The target is an immunity protein of the Tsi6 family from Capnocytophaga.

Target sequence: MYIPLERNLTRKYFRELLARAIELTEKEIEATPSLLIYKSILNQLYDINKRVVEEGRTFSNEEAHQRYTIGTIAIRYFDGYEGFEYADILTDISYGISKYSNIPES

Starting nanobody, numbered sequentially along the chain: QVQLVESGGGLVQAGGSLRLSCAASGYISSIRAMGWFRQAPGKEREGVAAMDRDGDLALYADSVKGRFTISRDKGKNTVYLQMDSLKPEDTATYYCAAFISTRGSRPEFHWGQGTQVTVSS

This is the structural model for those sequences.
Amino acid sequence: MYIPLERNLTRKYFRELLARAIELTEKEIEATPSLLIYKSILNQLYDINKRVVEEGRTFSNEEAHQRYTIGTIAIRYFDGYEGFEYADILTDISYGISKYSNIPES
Amino acid sequence: QVQLVESGGGLVQAGGSLRLSCAASGYISSIRAMGWFRQAPGKEREGVAAMDRDGDLALYADSVKGRFTISRDKGKNTVYLQMDSLKPEDTATYYCAAFISTRGSRPEFHWGQGTQVTVSS
Repeated sequence: MYIPLERNLTRKYFRELLARAIELTEKEIEATPSLLIYKSILNQLYDINKRVVEEGRTFSNEEAHQRYTIGTIAIRYFDGYEGFEYADILTDISYGISKYSNIPES
Repeated sequence: QVQLVESGGGLVQAGGSLRLSCAASGYISSIRAMGWFRQAPGKEREGVAAMDRDGDLALYADSVKGRFTISRDKGKNTVYLQMDSLKPEDTATYYCAAFISTRGSRPEFHWGQGTQVTVSS
């Protein structure tokens, strides 16, 4: 059951949301393999996992927004309207990139 | 319903330019983004470029970055693909596409009939 990241602001929950977003994005690409929007999202999610989670790289809010556009994509392409869990998860991940190193593990 | 009509395809020499247009009509308030795909015979369809309905974020395939530009008319539901420095490998049928929002679910994806672009060496 999805809850917003800010209601459980932990590194563990961030990683759970990241894994879920990757899974959902891979399913969309499998269903419609040529969509640039999902390819862009997936590449970014992999990079977030590598840089933020695995390597522990710290991003300022400005650096995060310069490197990653998944939050903007969620707002502009999916309208971010209430009840669309996928878009909400992307927005949560975007929010969490710069906070990850400074929040508790659980 | 949404209808998409492409135009502007044709035959051009390598190094040349073409500009594709796609006009959307019908239930256009549901469109969140528009873009372009292409498919050459015997190859998989690939995304070329996309832009949100407000023109704030454009996406491009790596193979066309720096050569192709997606744009839209202010006040119209028309997107354009400016294709410069064309190469023979750009030869394909180009399809306009739209992301359509739906009630409480993931967006649907619609595309047009396509327009042929042929780049001769």

All structures and binding outcomes described here are computed predictions, and none has been measured in an experiment.

## Mutant 1: S105L

S105L, in the binder's CDR3, leaves computed binding about the same. The serine only grazes target Y81 and F84. With leucine, the backbones of binder residues 105 and 106 hydrogen-bond to target Y81, but the larger side chain finds no steady packing, which may explain the lack of benefit. The starting nanobody remains the parent sequence.

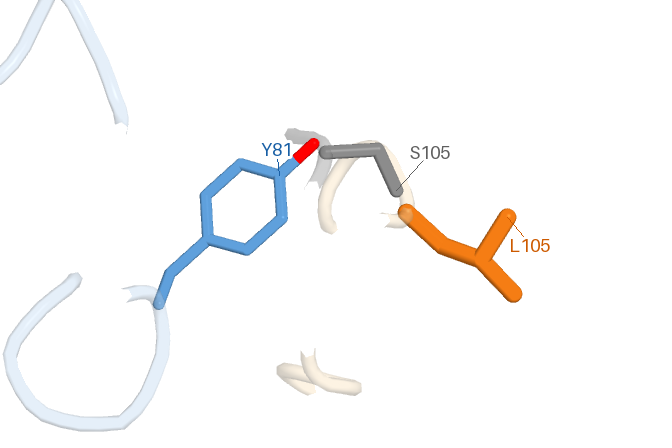
S105L beside target Y81, with the old side chain in gray, the new one in orange and the target in blue. In every panel, a dashed line is a polar contact in that particular model; the text counts only contacts that most of the models share.

## Mutant 2: D52Q

The CDR2 mutation D52Q is predicted to diminish binding sharply. The aspartate lies against target R76 and Y77, and its backbone hydrogen-bonds to Y77. The mutant cannot be placed reliably on the target, so its contacts are unknown. A short, acidic side chain plausibly fits beside the arginine better than a longer, neutral one, and D52 is retained.

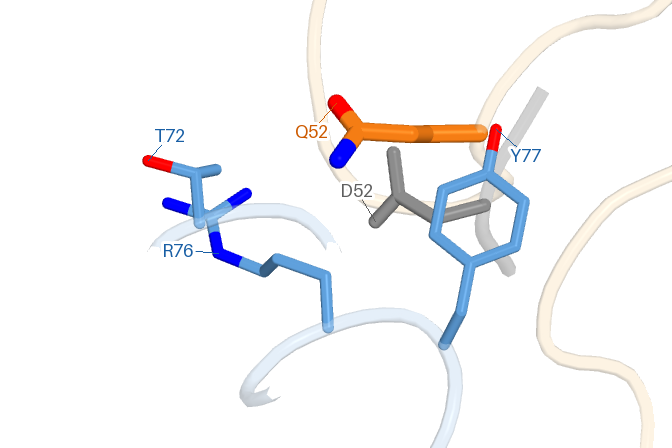
D52Q with target T72, R76 and Y77.

## Mutant 3: L59N+F99Y

With L59N+F99Y, computed binding goes down steeply. In the parent sequence, L59 of CDR2 and F99 of CDR3 both meet target I37, and F99 also contacts target Y77 and F78. No dependable complex emerges for the mutant. Both mutations bring polar groups to a largely hydrophobic patch, a likely cost, but their effects cannot be separated. Neither is kept.

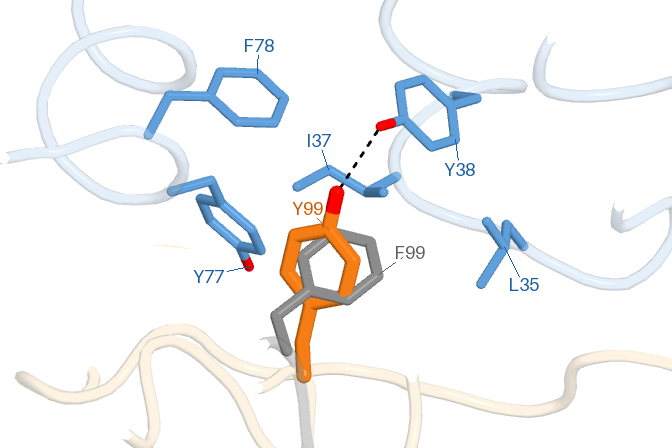
F99Y with target L35, I37, Y38, Y77 and F78.

## Mutant 4: G104Y

G104Y in CDR3 makes little difference to predicted binding. The glycine has no lasting target contact, and the tyrosine merely brushes target Y81. The neighboring binder R103 gains main-chain hydrogen bonds with target G80 and E82, yet these bring no net advantage, and the parent sequence stands.

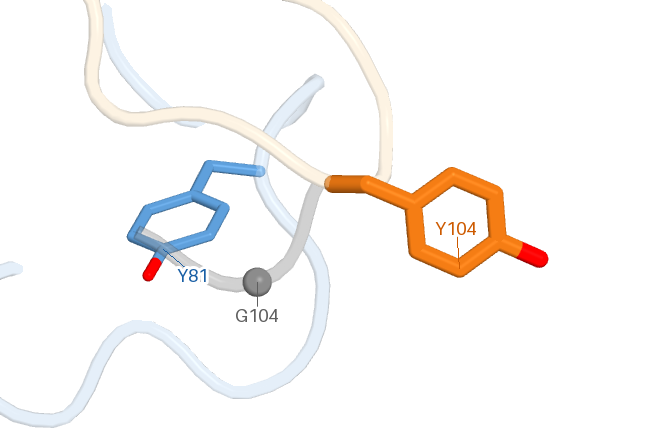
G104Y beside target Y81.

## Mutant 5: M51V+S101V

M51V+S101V is predicted to boost binding and becomes the parent sequence. In CDR3, S101 has no steady partner, whereas valine rests against target F78 and Y81. In CDR2, position 51 gives up its backbone hydrogen bond to target Y77 and keeps only a faint contact. Elsewhere, binder L59 gains contact with Y77, and binder D54 loses its salt bridge to target R76. Covering aromatic surface with V101 is a plausible source of the gain, although neither mutation is tested alone.

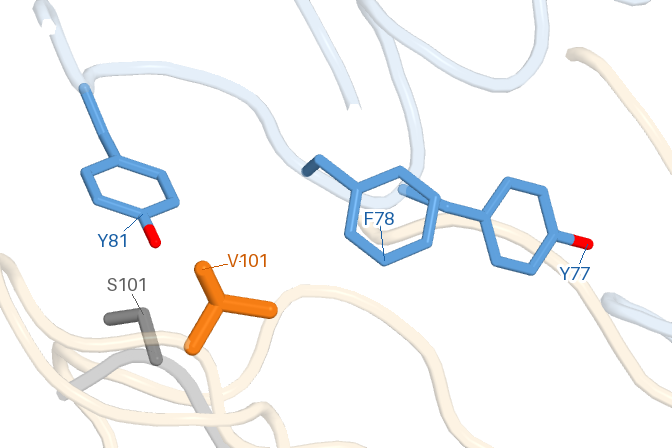
S101V with target Y77, F78 and Y81.

## Mutant 6: A50Y+R103F

Computed binding goes down with A50Y+R103F, and both mutations are discarded. In CDR2, A50 scarcely reaches target L36 and Y77, while tyrosine presses against L36 and I37. In CDR3, R103 lies against target Y81, but phenylalanine only skims Y81 and E82. The loosened CDR3 contact may outweigh the new packing, or tyrosine may be too bulky for position 50.

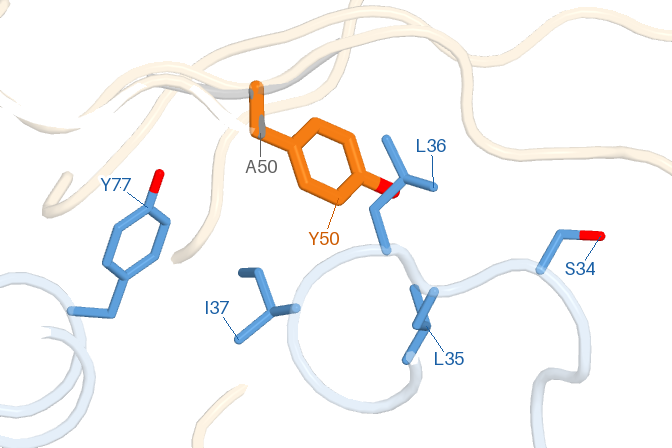
A50Y with target S34, L35, L36, I37 and Y77.

## Mutant 7: P107G+F109Y

The CDR3 pair P107G+F109Y is predicted to diminish binding. P107 sits against target F78 and F84, contacts that glycine loses, probably while making the loop more flexible. F109 covers target L35, whereas tyrosine only grazes target I37. Binder R45 also loses its backbone hydrogen bond to target S34. New salt bridges from binder D52 and D54 to target R76, and a hydrogen bond from binder R32 to the target F78 backbone, do not compensate. The pair is dropped.

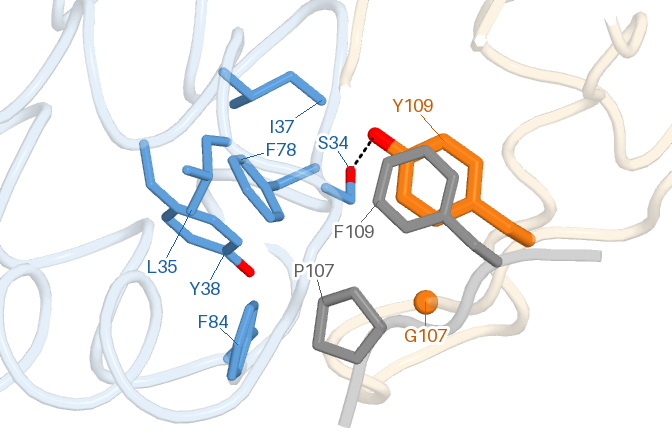
P107G+F109Y with target S34, L35, I37, Y38, F78 and F84.

## Mutant 8: D56I

Computed binding goes up with D56I in CDR2, which joins the parent sequence. The aspartate both leans on target R76 and forms a salt bridge with it. Isoleucine keeps the packing, while binder D54 regains its own bridge to R76 and binder R32 loses its bridge to target D79. One interpretation is that D54 suffices to pair with the arginine's charge, leaving position 56 more useful as a nonpolar cover for its aliphatic stem.

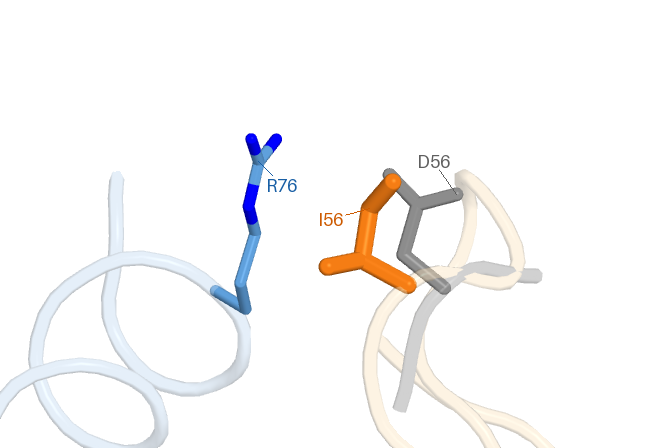
D56I beside target R76.

## Mutant 9: I56P

At the same position, I56P is predicted to diminish binding greatly. Isoleucine rests on target R76, but the proline mutant yields no trustworthy bound arrangement. Proline restricts the backbone and removes an amide hydrogen, so it may distort the CDR2 turn that faces the arginine. I56 stays.

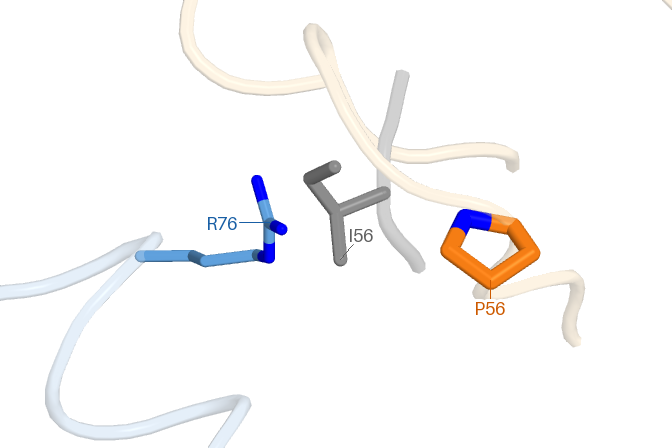
I56P beside target R76.

## Mutant 10: S29D

Predicted binding is essentially unchanged by S29D in CDR1. Neither serine nor aspartate makes a persistent target contact, consistent with a position outside the interface. Binder V101 loses its contact with target Y81 at no evident cost. The parent sequence remains as it is.

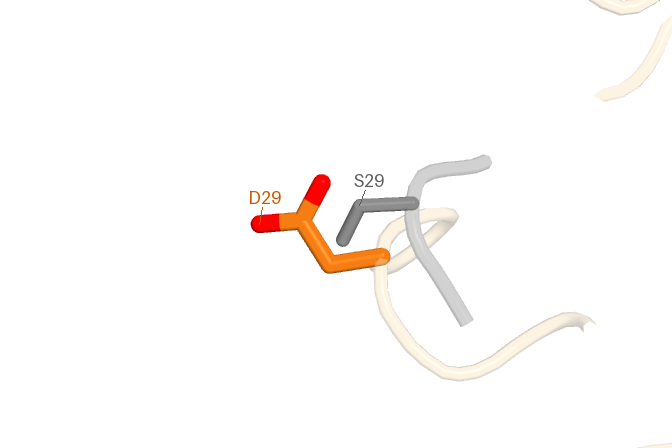
S29D, with no target residue near enough to be drawn.

## Mutant 11: I56N+L57G

I56N+L57G, both in CDR2, sends computed binding far down. In the parent sequence, I56 contacts target R76, while L57 lies across target T72, I73 and Y77 and hydrogen-bonds to Y77 through its backbone. The mutant has no reliable placement and is set aside. Stripping both nonpolar side chains from this target helix probably explains the loss, though the share of each is unknown.

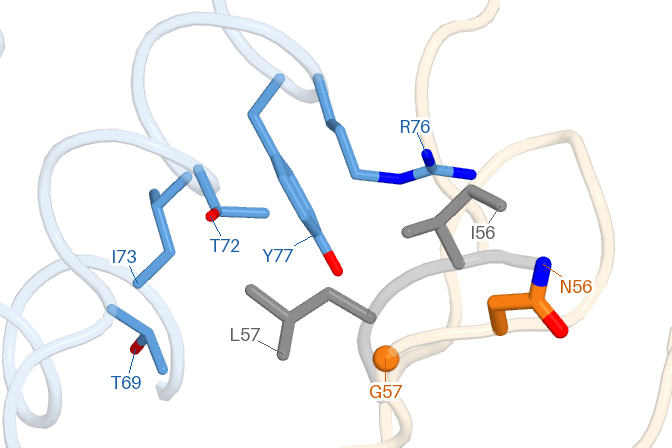
I56N+L57G with target T69, T72, I73, R76 and Y77.

## Mutant 12: I56S+R106T

Together, I56S+R106T are predicted to diminish binding substantially. Serine replaces the isoleucine's packing against target R76 with a hydrogen bond. In CDR3, R106 forms a salt bridge with target E28, whereas the short, neutral threonine finds no steady partner. Losing the nonpolar contact, the charge pair or both could be responsible, and neither mutation is carried forward.

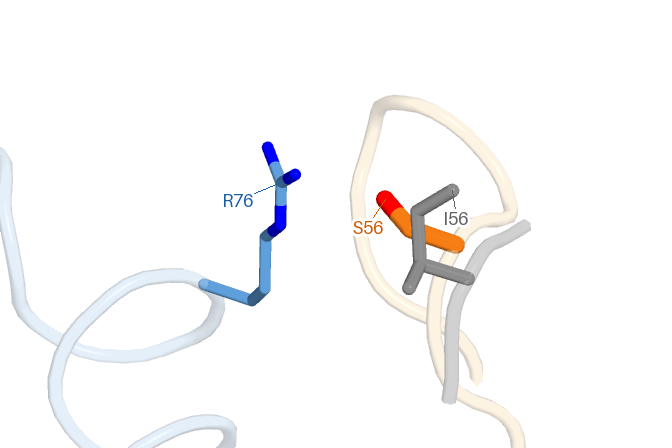
I56S beside target R76.

## Mutant 13: L57K

With L57K alone, computed binding goes down sharply, so leucine is retained. Its contacts are target T72, I73 and Y77; those of lysine cannot be assigned because the modelled complex is too uncertain. The result suggests that this helical surface needs a nonpolar partner, and a positive charge near target R76 may add repulsion.

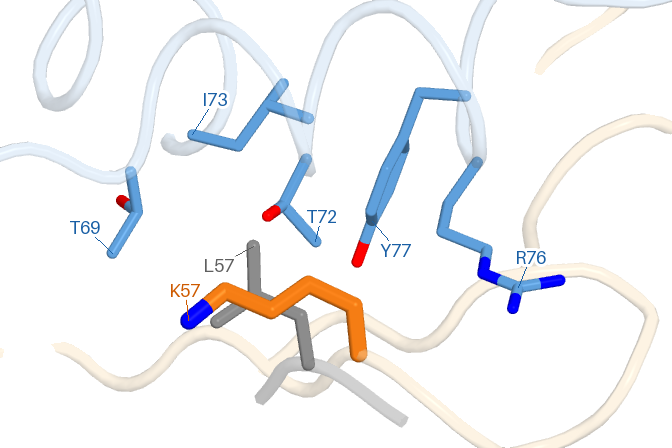
L57K with target T69, T72, I73, R76 and Y77.

## Mutant 14: S29D+F109L

S29D+F109L is predicted to boost binding greatly, and both mutations enter the parent sequence. D29 again makes no steady contact, while leucine at 109 meets target L35 as phenylalanine does. Binder F99 now also reaches L35, binder R32 recovers its salt bridge to target D79, and binder L57 loses its packing against target Y77. Because S29D alone is neutral in the same background, F109L is the likely cause, although the two could cooperate. The smaller side chain may let CDR3 close more snugly around L35.

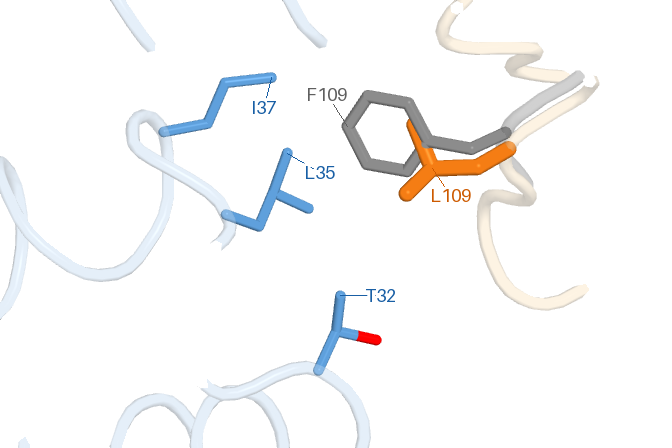
F109L with target T32, L35 and I37.

## Mutant 15: V51R+P107Y

For V51R+P107Y, computed binding goes down by a wide margin. V51 in CDR2 only brushes target Y77, while P107 in CDR3 nestles against target F78 and Y81. The mutant gives no credible bound structure. A long, charged arginine could disturb CDR2, and tyrosine could crowd the aromatic patch or reshape CDR3, but neither effect is isolated. Both mutations are rejected.

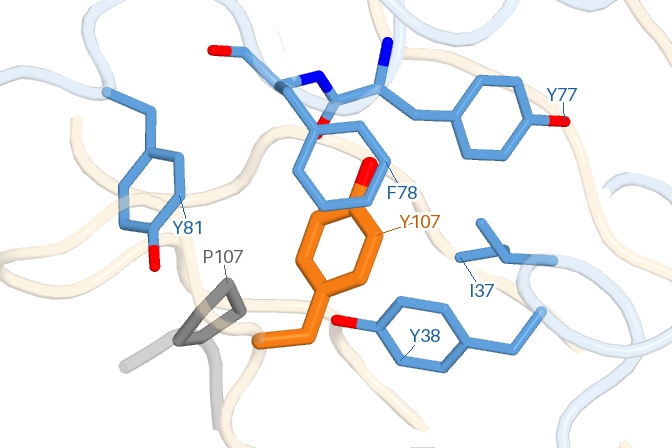
P107Y overlaid on the earlier design's pose, with target I37, Y38, Y77, F78 and Y81.

## Mutant 16: I56D+L57I

The CDR2 pair I56D+L57I is predicted to diminish binding strongly and is not kept. Aspartate trades packing against target R76 for a salt bridge. I57 preserves the leucine's contacts with target T72 and I73 and its backbone hydrogen bond to Y77, but packs against Y77 instead of T69. Binder R32 loses its bridge to target D79, and binder F99 its contact with target L35. The direction agrees with the earlier preference for isoleucine over aspartate at 56, though altered branching at 57 may also contribute.

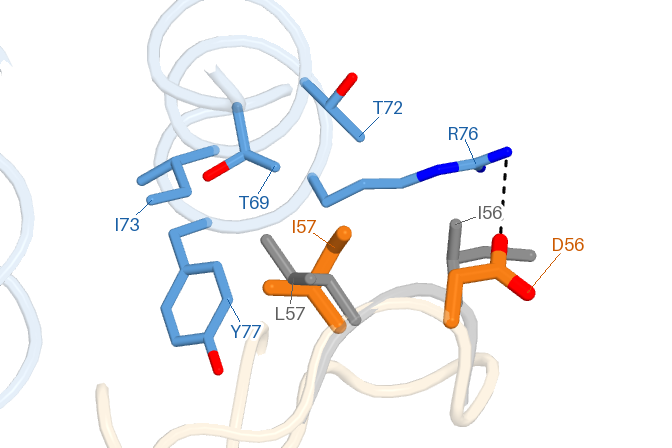
I56D+L57I with target T69, T72, I73, R76 and Y77.

## Final design and target preferences

The best design is mutant 14, which carries S29D+M51V+D56I+S101V+F109L. Its interface is modelled with confidence, and it is predicted to bind far better than the starting nanobody.

Final sequence: QVQLVESGGGLVQAGGSLRLSCAASGYIDSIRAMGWFRQAPGKEREGVAAVDRDGILALYADSVKGRFTISRDKGKNTVYLQMDSLKPEDTATYYCAAFIVTRGSRPELHWGQGTQVTVSS

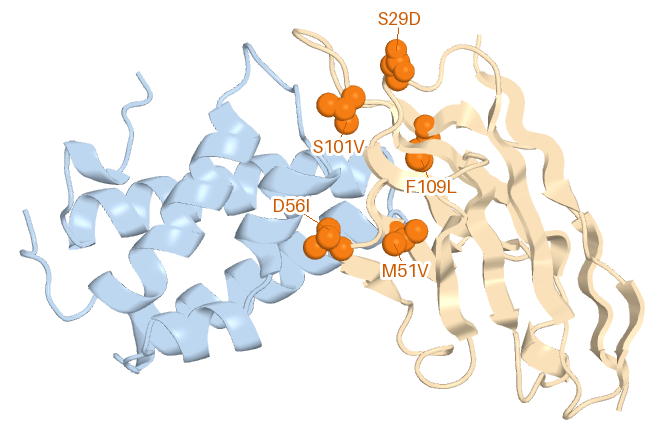
The final complex, with the target in pale blue, the binder in pale orange and side chains that differ from the start as orange spheres.

The predictions favor closely fitting nonpolar side chains over target L35 to I37 and the aromatic residues Y77, F78 and Y81. Binder L59 and F99 span both patches, V101 and P107 cover F78 and Y81, and leucine at 109 appears to suit L35 better than phenylalanine. Along the target helix from T69 to Y77, they favor leucine at binder position 57, isoleucine at 56 and a short aspartate at 52.

Around this core, the modelled interface pairs binder R32, D54, R103 and R106 with target D79, R76, E82 and E28, respectively. Extra polar contacts are not in themselves an advantage, and the mutations tried singly at binder positions 29, 104 and 105 change little.

The predictions argue most directly against glutamine at binder position 52, proline at 56 and lysine at 57. With less certainty, because the mutations come in pairs, they also disfavor added polarity at 59 and 99, bulky residues at 50 and 51, and replacing R103, R106 or P107.